A binder for this site on bacterial trans-2,3-dihydro-3-hydroxyanthranilate isomerase has to cover greasy side chains that lie among glutamates and arginines. The surface is mostly strands and loops, and it mixes groups that prefer burial with groups that need water or a polar partner. Every effect on binding described here is predicted by computation, and neither the structures nor the outcomes have been measured.

The target sequence: MHNYVIIDAFASVPLEGNPVAVFFDADDLPPAQMQRIAREMNLSESTFVLKPRNGGDALIRIFTPVNELPFAGHPLLGTAIALGAHTDNHRLYLETQMGTIAFELERQNGSVIAASMDQPIPTWTALGRDAELLKALGISDSTFPIEIYHNGPRHVFVGLPSIDALSALHPDHRALSNFHDMAINCFAGAGRRWRSRMFSPAYGVVEDAATGSAAGPLAIHLARHGQIEFGQPVEILQGVEIGRPSLMFAKAEGRAEQLTRVEVSGNGVTFGRGTIVL

The starting design, a 71-residue minibinder: VTFPPVRVRSPADFRALMAELRRLAETSPEGFQALVQATDQGSLTSAQFEEYMDVVARFMRKQMKGILGRR

Here is the predicted structure of the unmutated complex.
């Protein structure tokens, strides 16, 4: 018998943000059964909390309905918030296949209301398929160089001249399916406030509500191209067009030649809890 | 704390909603969240939604001041 919670990550109220199911005390579940449970839950991801093996606070396994992932953004943030209810610590160290990820927790009246995570520092290059991508998106130009960032998943960034232009996007999803093993992140904004939309047939989503692993790379992209200074936090609003507003806060420290830290944070709220009989 | 559904039908409705959200951000985090949950976001124009989400983002930053270090 295993308890679980559903956290709406990157949201301050239920039914916004990006949900994750977090299963506690999962050491006795075979991985094949974890995968079948994730399929049953049919959320973008489910996580399973195991005893740590490398000095962290827990070992986390992350499953989509169809496969296991070595790293993910909102599922780990949601898991940190869920685990924070079982400790007084303001920091957690969660072990993943990509290494141990450090989290800071924010509490209000004893409850964990937010967390921040250190993300892997990405690498990046030019995409090299700009015209094909612009055609698939139904636009003629990008306001920024079209570059692809890699921090586990691969994230392409396309700039739009306004929020209205961003909201008006109706991508040719069939054409986007030719962009294998990457997500397409379209963005617009100025200064500290940015909007984004993420489309990825390759990653099994039409449009994602909150793409935490792209938030750090977007902050880097904005800083590298002169929209902000390195170390300046940015606010990223995603998921508006699908009715799940999600707020992510990102900061990239250092400089383009030598990044020192990439941090992503957000609120999270418990949507539900339950017990499975397995 | 709960609110009845809030639908914005006029600029005056929007000004009243925003004034109450700003007040609750300082006085009652639970009240702020309840009013956000009750707000019919589909009744906002694009410009109103942007202003509304700016207030929501400021509230979230205040809740995370130890994490973000920019308050």

The binder's third helix lies across the target's strands, while its second helix and the following loop meet the target loop running from S12 to E16. Mutations always refer to the binder. Each mutant is built on the best design so far and compared with it.

L68K brings a large predicted loss. Near the end of the third helix, L68 rests on the target's F249, and with lysine the complex has no reliable arrangement. A charged side chain is probably a poor substitute for leucine against this ring. The starting design stays.

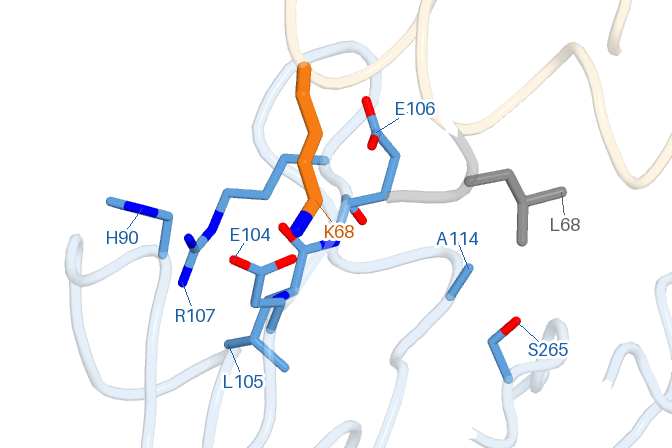
L68K overlaid on the earlier pose near target E104, E106 and A114, with the old side chain gray, the new one orange and target residues blue. Throughout, dashed lines are the polar contacts of just the one model drawn; the text counts only contacts that most of the models share.

V36F+Q63V is far inferior by the score. V36 in the second helix touches target V13, while Q63 in the third hydrogen-bonds to target Q108 and N267 and leans on I113. The mutant cannot be placed with confidence. Phenylalanine may crowd the first site, and valine cannot make the second site's hydrogen bonds, but the two effects are not separable.

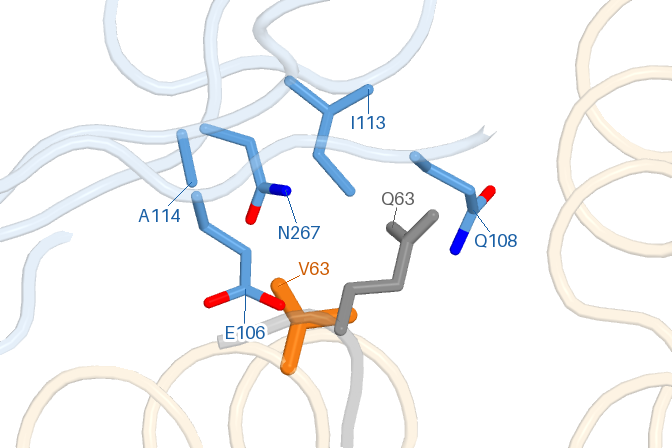
Q63V with target Q108, I113 and N267.

E50K is predicted to bind much more weakly. E50, early in the third helix, lies against target I163, and the lysine mutant has no dependable pose. That contact explains little, though a positive charge may be unwelcome near the target's R193 and R195.

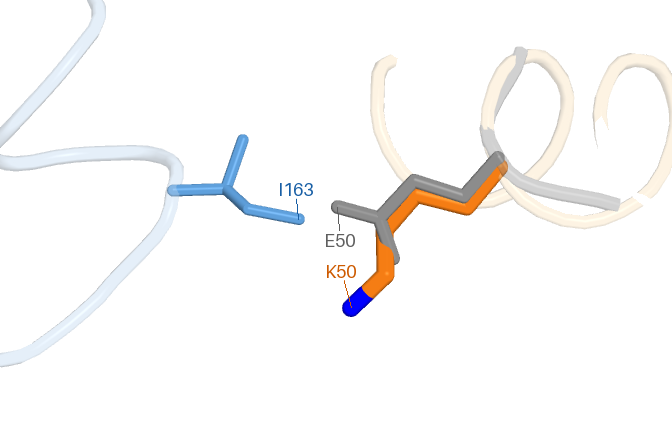
E50K overlaid on the earlier pose beside target I163.

Q37N underperforms in silico. Q37, in the second helix, only grazes target V13 and P14, yet shortening it leaves the binder's placement uncertain. The contacts do not account for this.

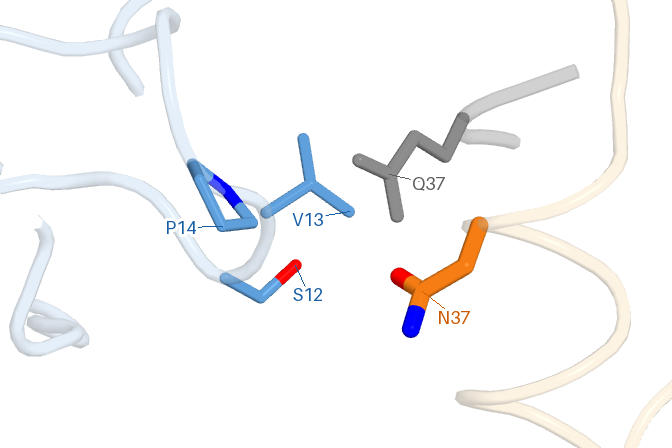
Q37N beside target S12, V13 and P14.

I67K is expected to hurt badly. I67 nestles against target E104, L105, E106, A114, A115 and S116, and its backbone hydrogen-bonds to E106. Lysine yields no convincing complex despite the nearby glutamates, which suggests that this spot needs a nonpolar shape more than an opposite charge.

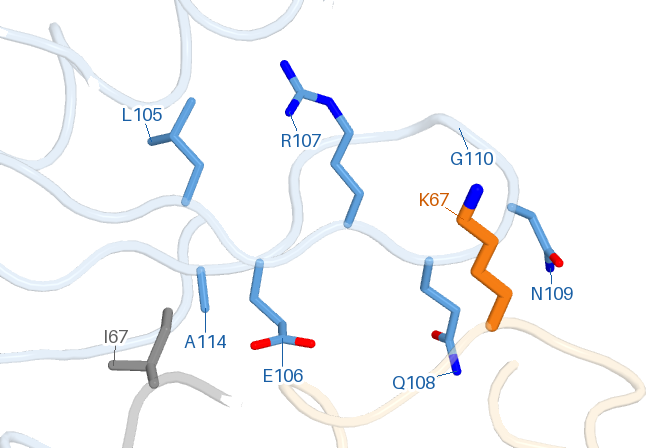
I67K overlaid on the earlier pose near target L105, E106 and A114.

With A57L, the result is a predicted loss. A57 sits midway along the third helix against target L247, and leucine leaves the docking unresolved. A hydrophobic neighbour does not guarantee room for a larger side chain, and space here may be limited.

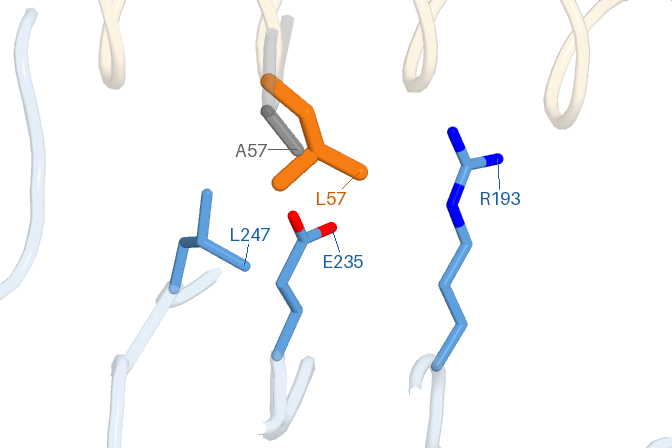
A57L among target R193, E235 and L247.

Q33N+A57I underperforms by a wide margin in silico, again with no trustworthy pose. Q33 in the second helix hydrogen-bonds to the backbone of target S12, which the shorter asparagine may not reach. Isoleucine adds bulk beside target L247, as leucine does. Either mutation could be responsible.

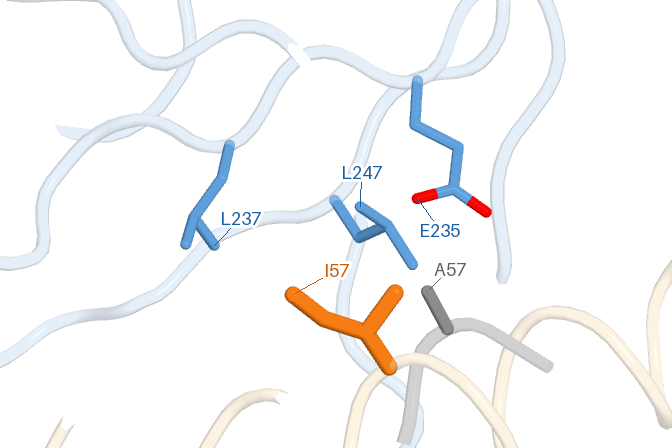
A57I with target E235, L237 and L247.

For E30Y+R61N, the prediction is much weaker binding. E30 in the second helix hardly meets target N109, whereas R61 in the third forms a salt bridge with target E235 and lies on F249, albeit near the like-charged R192. No clear pose emerges. Losing the arginine is the likelier cause, although it is not tested alone.

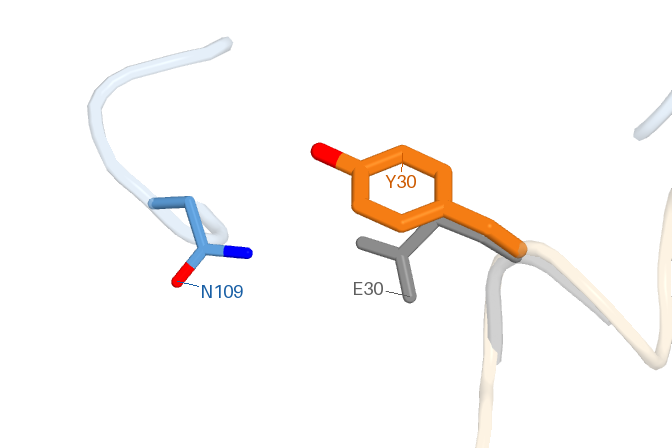
E30Y overlaid on the earlier pose beside target N109.

A large predicted loss also follows E30Q+M64Q. Binder position 30 is peripheral, but M64 in the third helix fits against target A114, F249 and G266. The mutant has no settled placement, plausibly because a polar amide is costly to bury there, though E30Q may contribute. The starting design remains the best design so far.

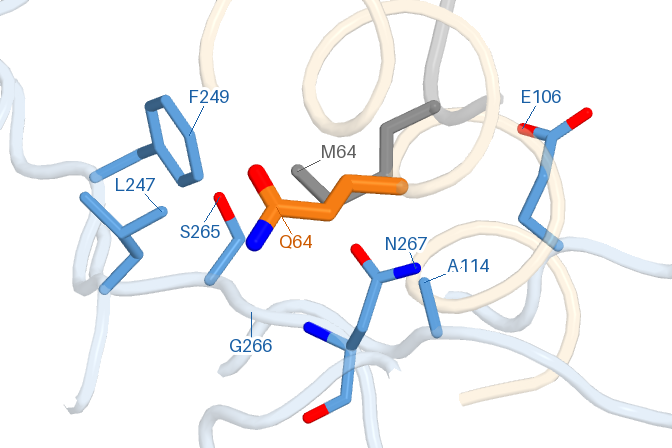
M64Q overlaid on the earlier pose among target A114, F249 and G266.

M53F outperforms the starting design in silico. Both side chains, in the third helix, contact target L237 and L247, and the broad, rigid ring may cover those leucines more effectively. Nearby, binder F49 gains contact with target L237 and M60 with A11, while A57 eases off L247 and R61 stops packing against E235 but keeps its salt bridge. M53F is carried forward.

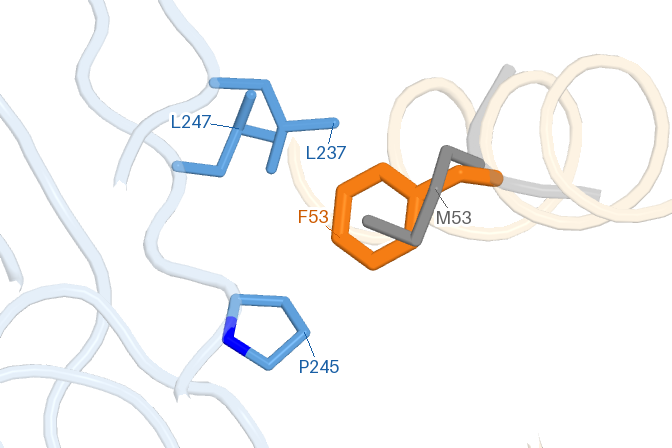
M53F against target L237, P245 and L247.

P29A is inferior to the M53F design by the score. Proline and alanine both just brush target Q108, so the contacts offer no explanation. Proline may instead help shape the start of the second helix.

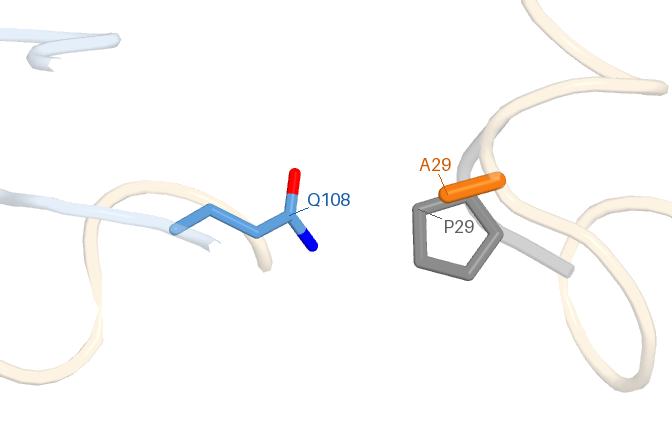
P29A beside target Q108.

E50A+R61K is expected to hurt considerably, and its pose is uncertain. In the best design so far, E50 forms a salt bridge with target R195, which alanine cannot do. R61 pairs with target E235 and rests on F249; lysine keeps the charge but lacks arginine's reach and flat end group. The loss cannot be assigned to one mutation, and both are dropped.

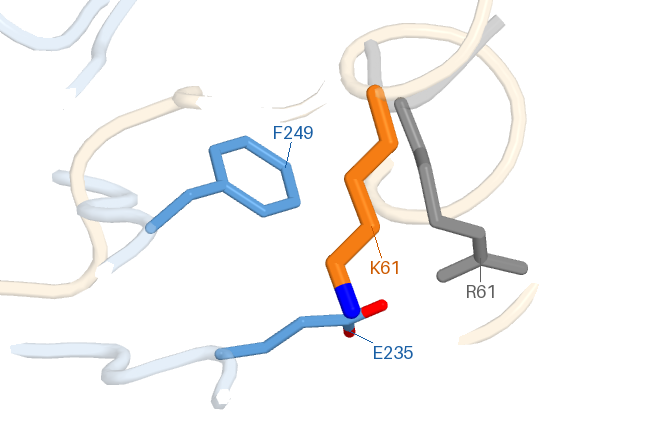
R61K overlaid on the earlier pose with target E235 and F249.

P29V gives a large predicted loss. Valine makes fuller contact with target Q108 than proline does, but binder F49 loses its contact with target L237. Since alanine also fares worse, proline's constraint on the backbone may matter more than contact with Q108.

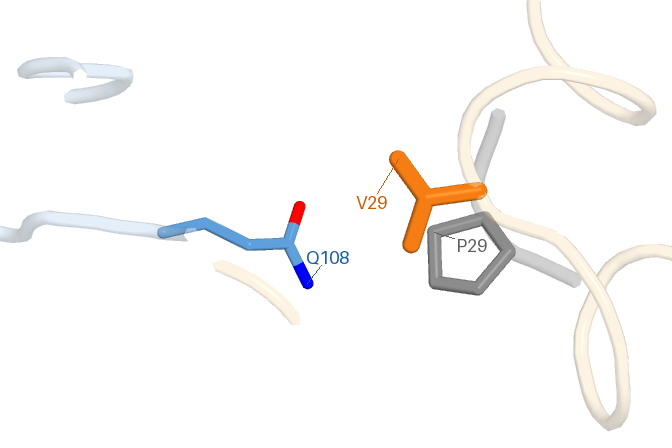
P29V beside target Q108.

Q37L+Q41F is predicted to bind more tightly. Q37, which rests on target V13 in the M53F design, becomes a leucine that only skims V13, P14 and L15. In the binder's loop, position 41 trades a hydrogen bond to target E16 for ring contact with G243 and P245. Elsewhere, binder R61 regains packing on target E235, R71 settles on K251, and I67 loses S116. Aromatic rings suit glycine and proline surfaces, so F41 is a plausible source of the gain, but it is not isolated. Both mutations join M53F.

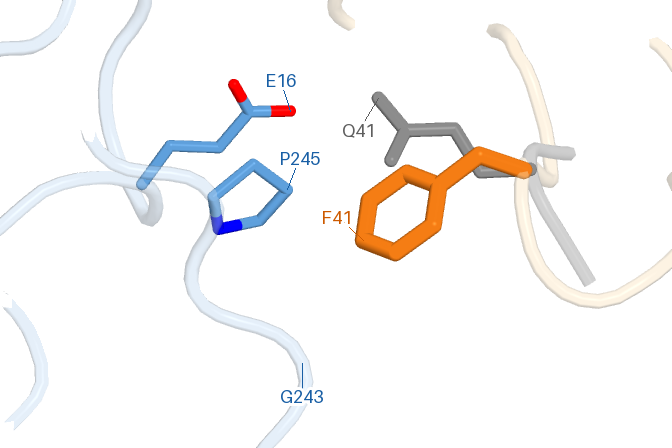
Q41F with target E16, G243 and P245.

Q63V+R71I falls far below the best design so far by the score. V63 still touches target I113 but forfeits the hydrogen bonds to Q108 and N267. At the binder's C-terminus, isoleucine gives up R71's salt bridge with target E263 and removes a like charge from beside K251 and R261. It lies against target P233, K251 and E263, with a backbone hydrogen bond to K251, and binder I67 recovers target S116. These gains apparently do not repay the lost polar bonds. Both mutants containing Q63V do poorly, but each has a second mutation.

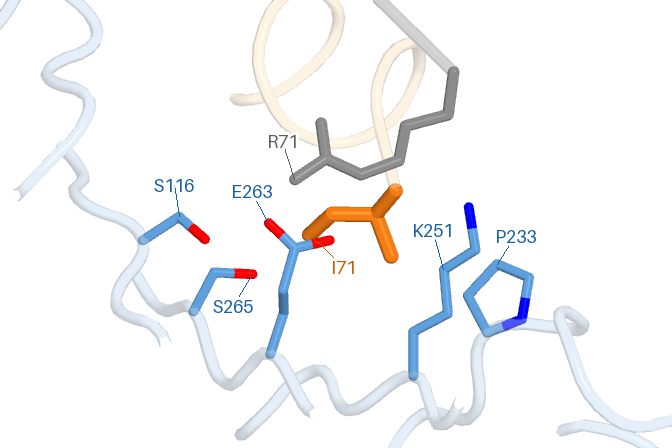
R71I, with the old binder overlaid on the new pose, near target P233, K251 and E263.

V56R+M60V delivers a predicted gain. In the third helix, V56 has no consistent target partner, while arginine reaches target E16, the glutamate that Q41 used to engage, and forms a salt bridge. M60 spans target A11, S12, L247 and N267, whereas the smaller valine contacts L247 and F249. Binder I67 regains target S116, and Q63 loses its hydrogen bond to N267. The new charge pair may drive the gain, or the smaller side chain may seat the helix better. Both mutations are kept.

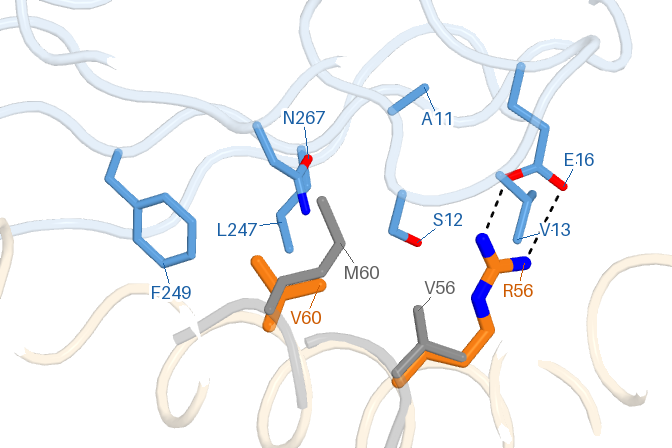
V56R+M60V with target E16, L247 and F249 among the surrounding residues.

A57D is expected to hurt. Alanine now makes only glancing contact with target E235 and L247. Aspartate forms a salt bridge with target R192 but also sits near the negative E235, which may offset the benefit. Every replacement tried here is larger than alanine and every such mutant fares worse, so limited room is a possible common cause. A57 stays.

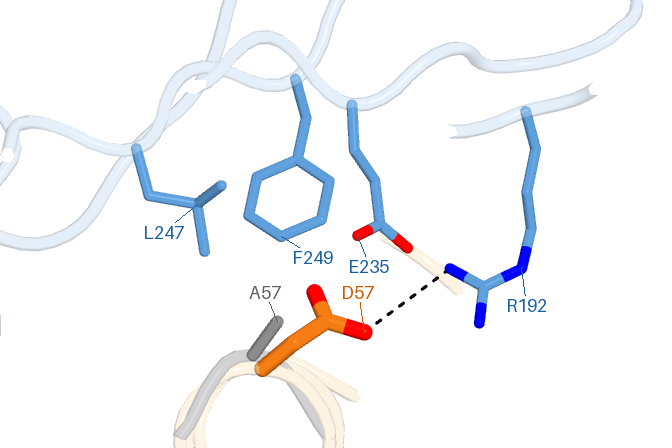
A57D among target R192, E235, L247 and F249.

The best design overall carries Q37L+Q41F+M53F+V56R+M60V. It is far superior to the start by the score, and its interface is modelled with confidence.

Its sequence: VTFPPVRVRSPADFRALMAELRRLAETSPEGFQALVLATDFGSLTSAQFEEYFDVRARFVRKQMKGILGRR

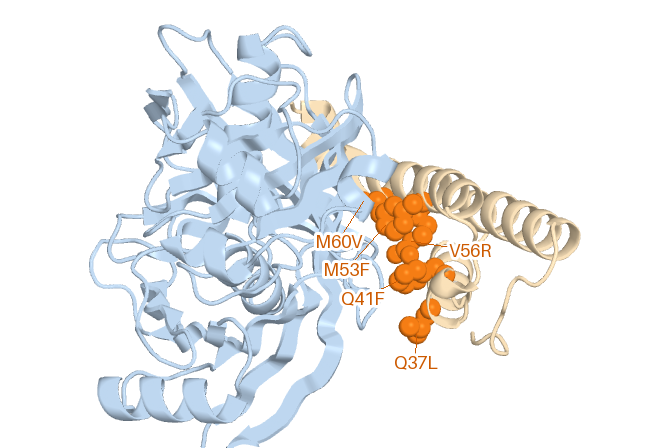
The final complex, with the target pale blue, the binder pale orange and the side chains that differ from the start as orange spheres.

For this target, the predictions favor a helix with a continuous nonpolar face. Binder F49 and F53 cover the target's L237, V240 and P245, with an aromatic ring preferred to methionine at 53. V60, M64 and L68 gather around target F249, and I67 fills the patch by E106 and A114 to S116 while its backbone and that of G66 hydrogen-bond to E106. Off this helix, binder V36 meets target V13, and F41 covers G243 and P245, though the support for F41, L37, R56 and V60 comes only from paired mutations.

Around that face, the predictions favor matched polar partners. Acidic binder residues at 50 and 54 meet target R195 and R193, and arginines at 56, 61 and 71 meet target E16, E235 and E263. Glutamines at 33 and 63 hydrogen-bond to the target's S12 backbone and Q108.

The computed results argue against lysine at binder positions 50, 67 and 68, against anything larger than alanine among the residues tried at 57, against asparagine at 37, and against replacing P29. With less certainty, they also discourage a polar residue at 64 and giving up Q63 or R61. An added contact or salt bridge is not enough by itself for a predicted gain, so each one should be weighed against the neighbouring charges and the packing it may disturb.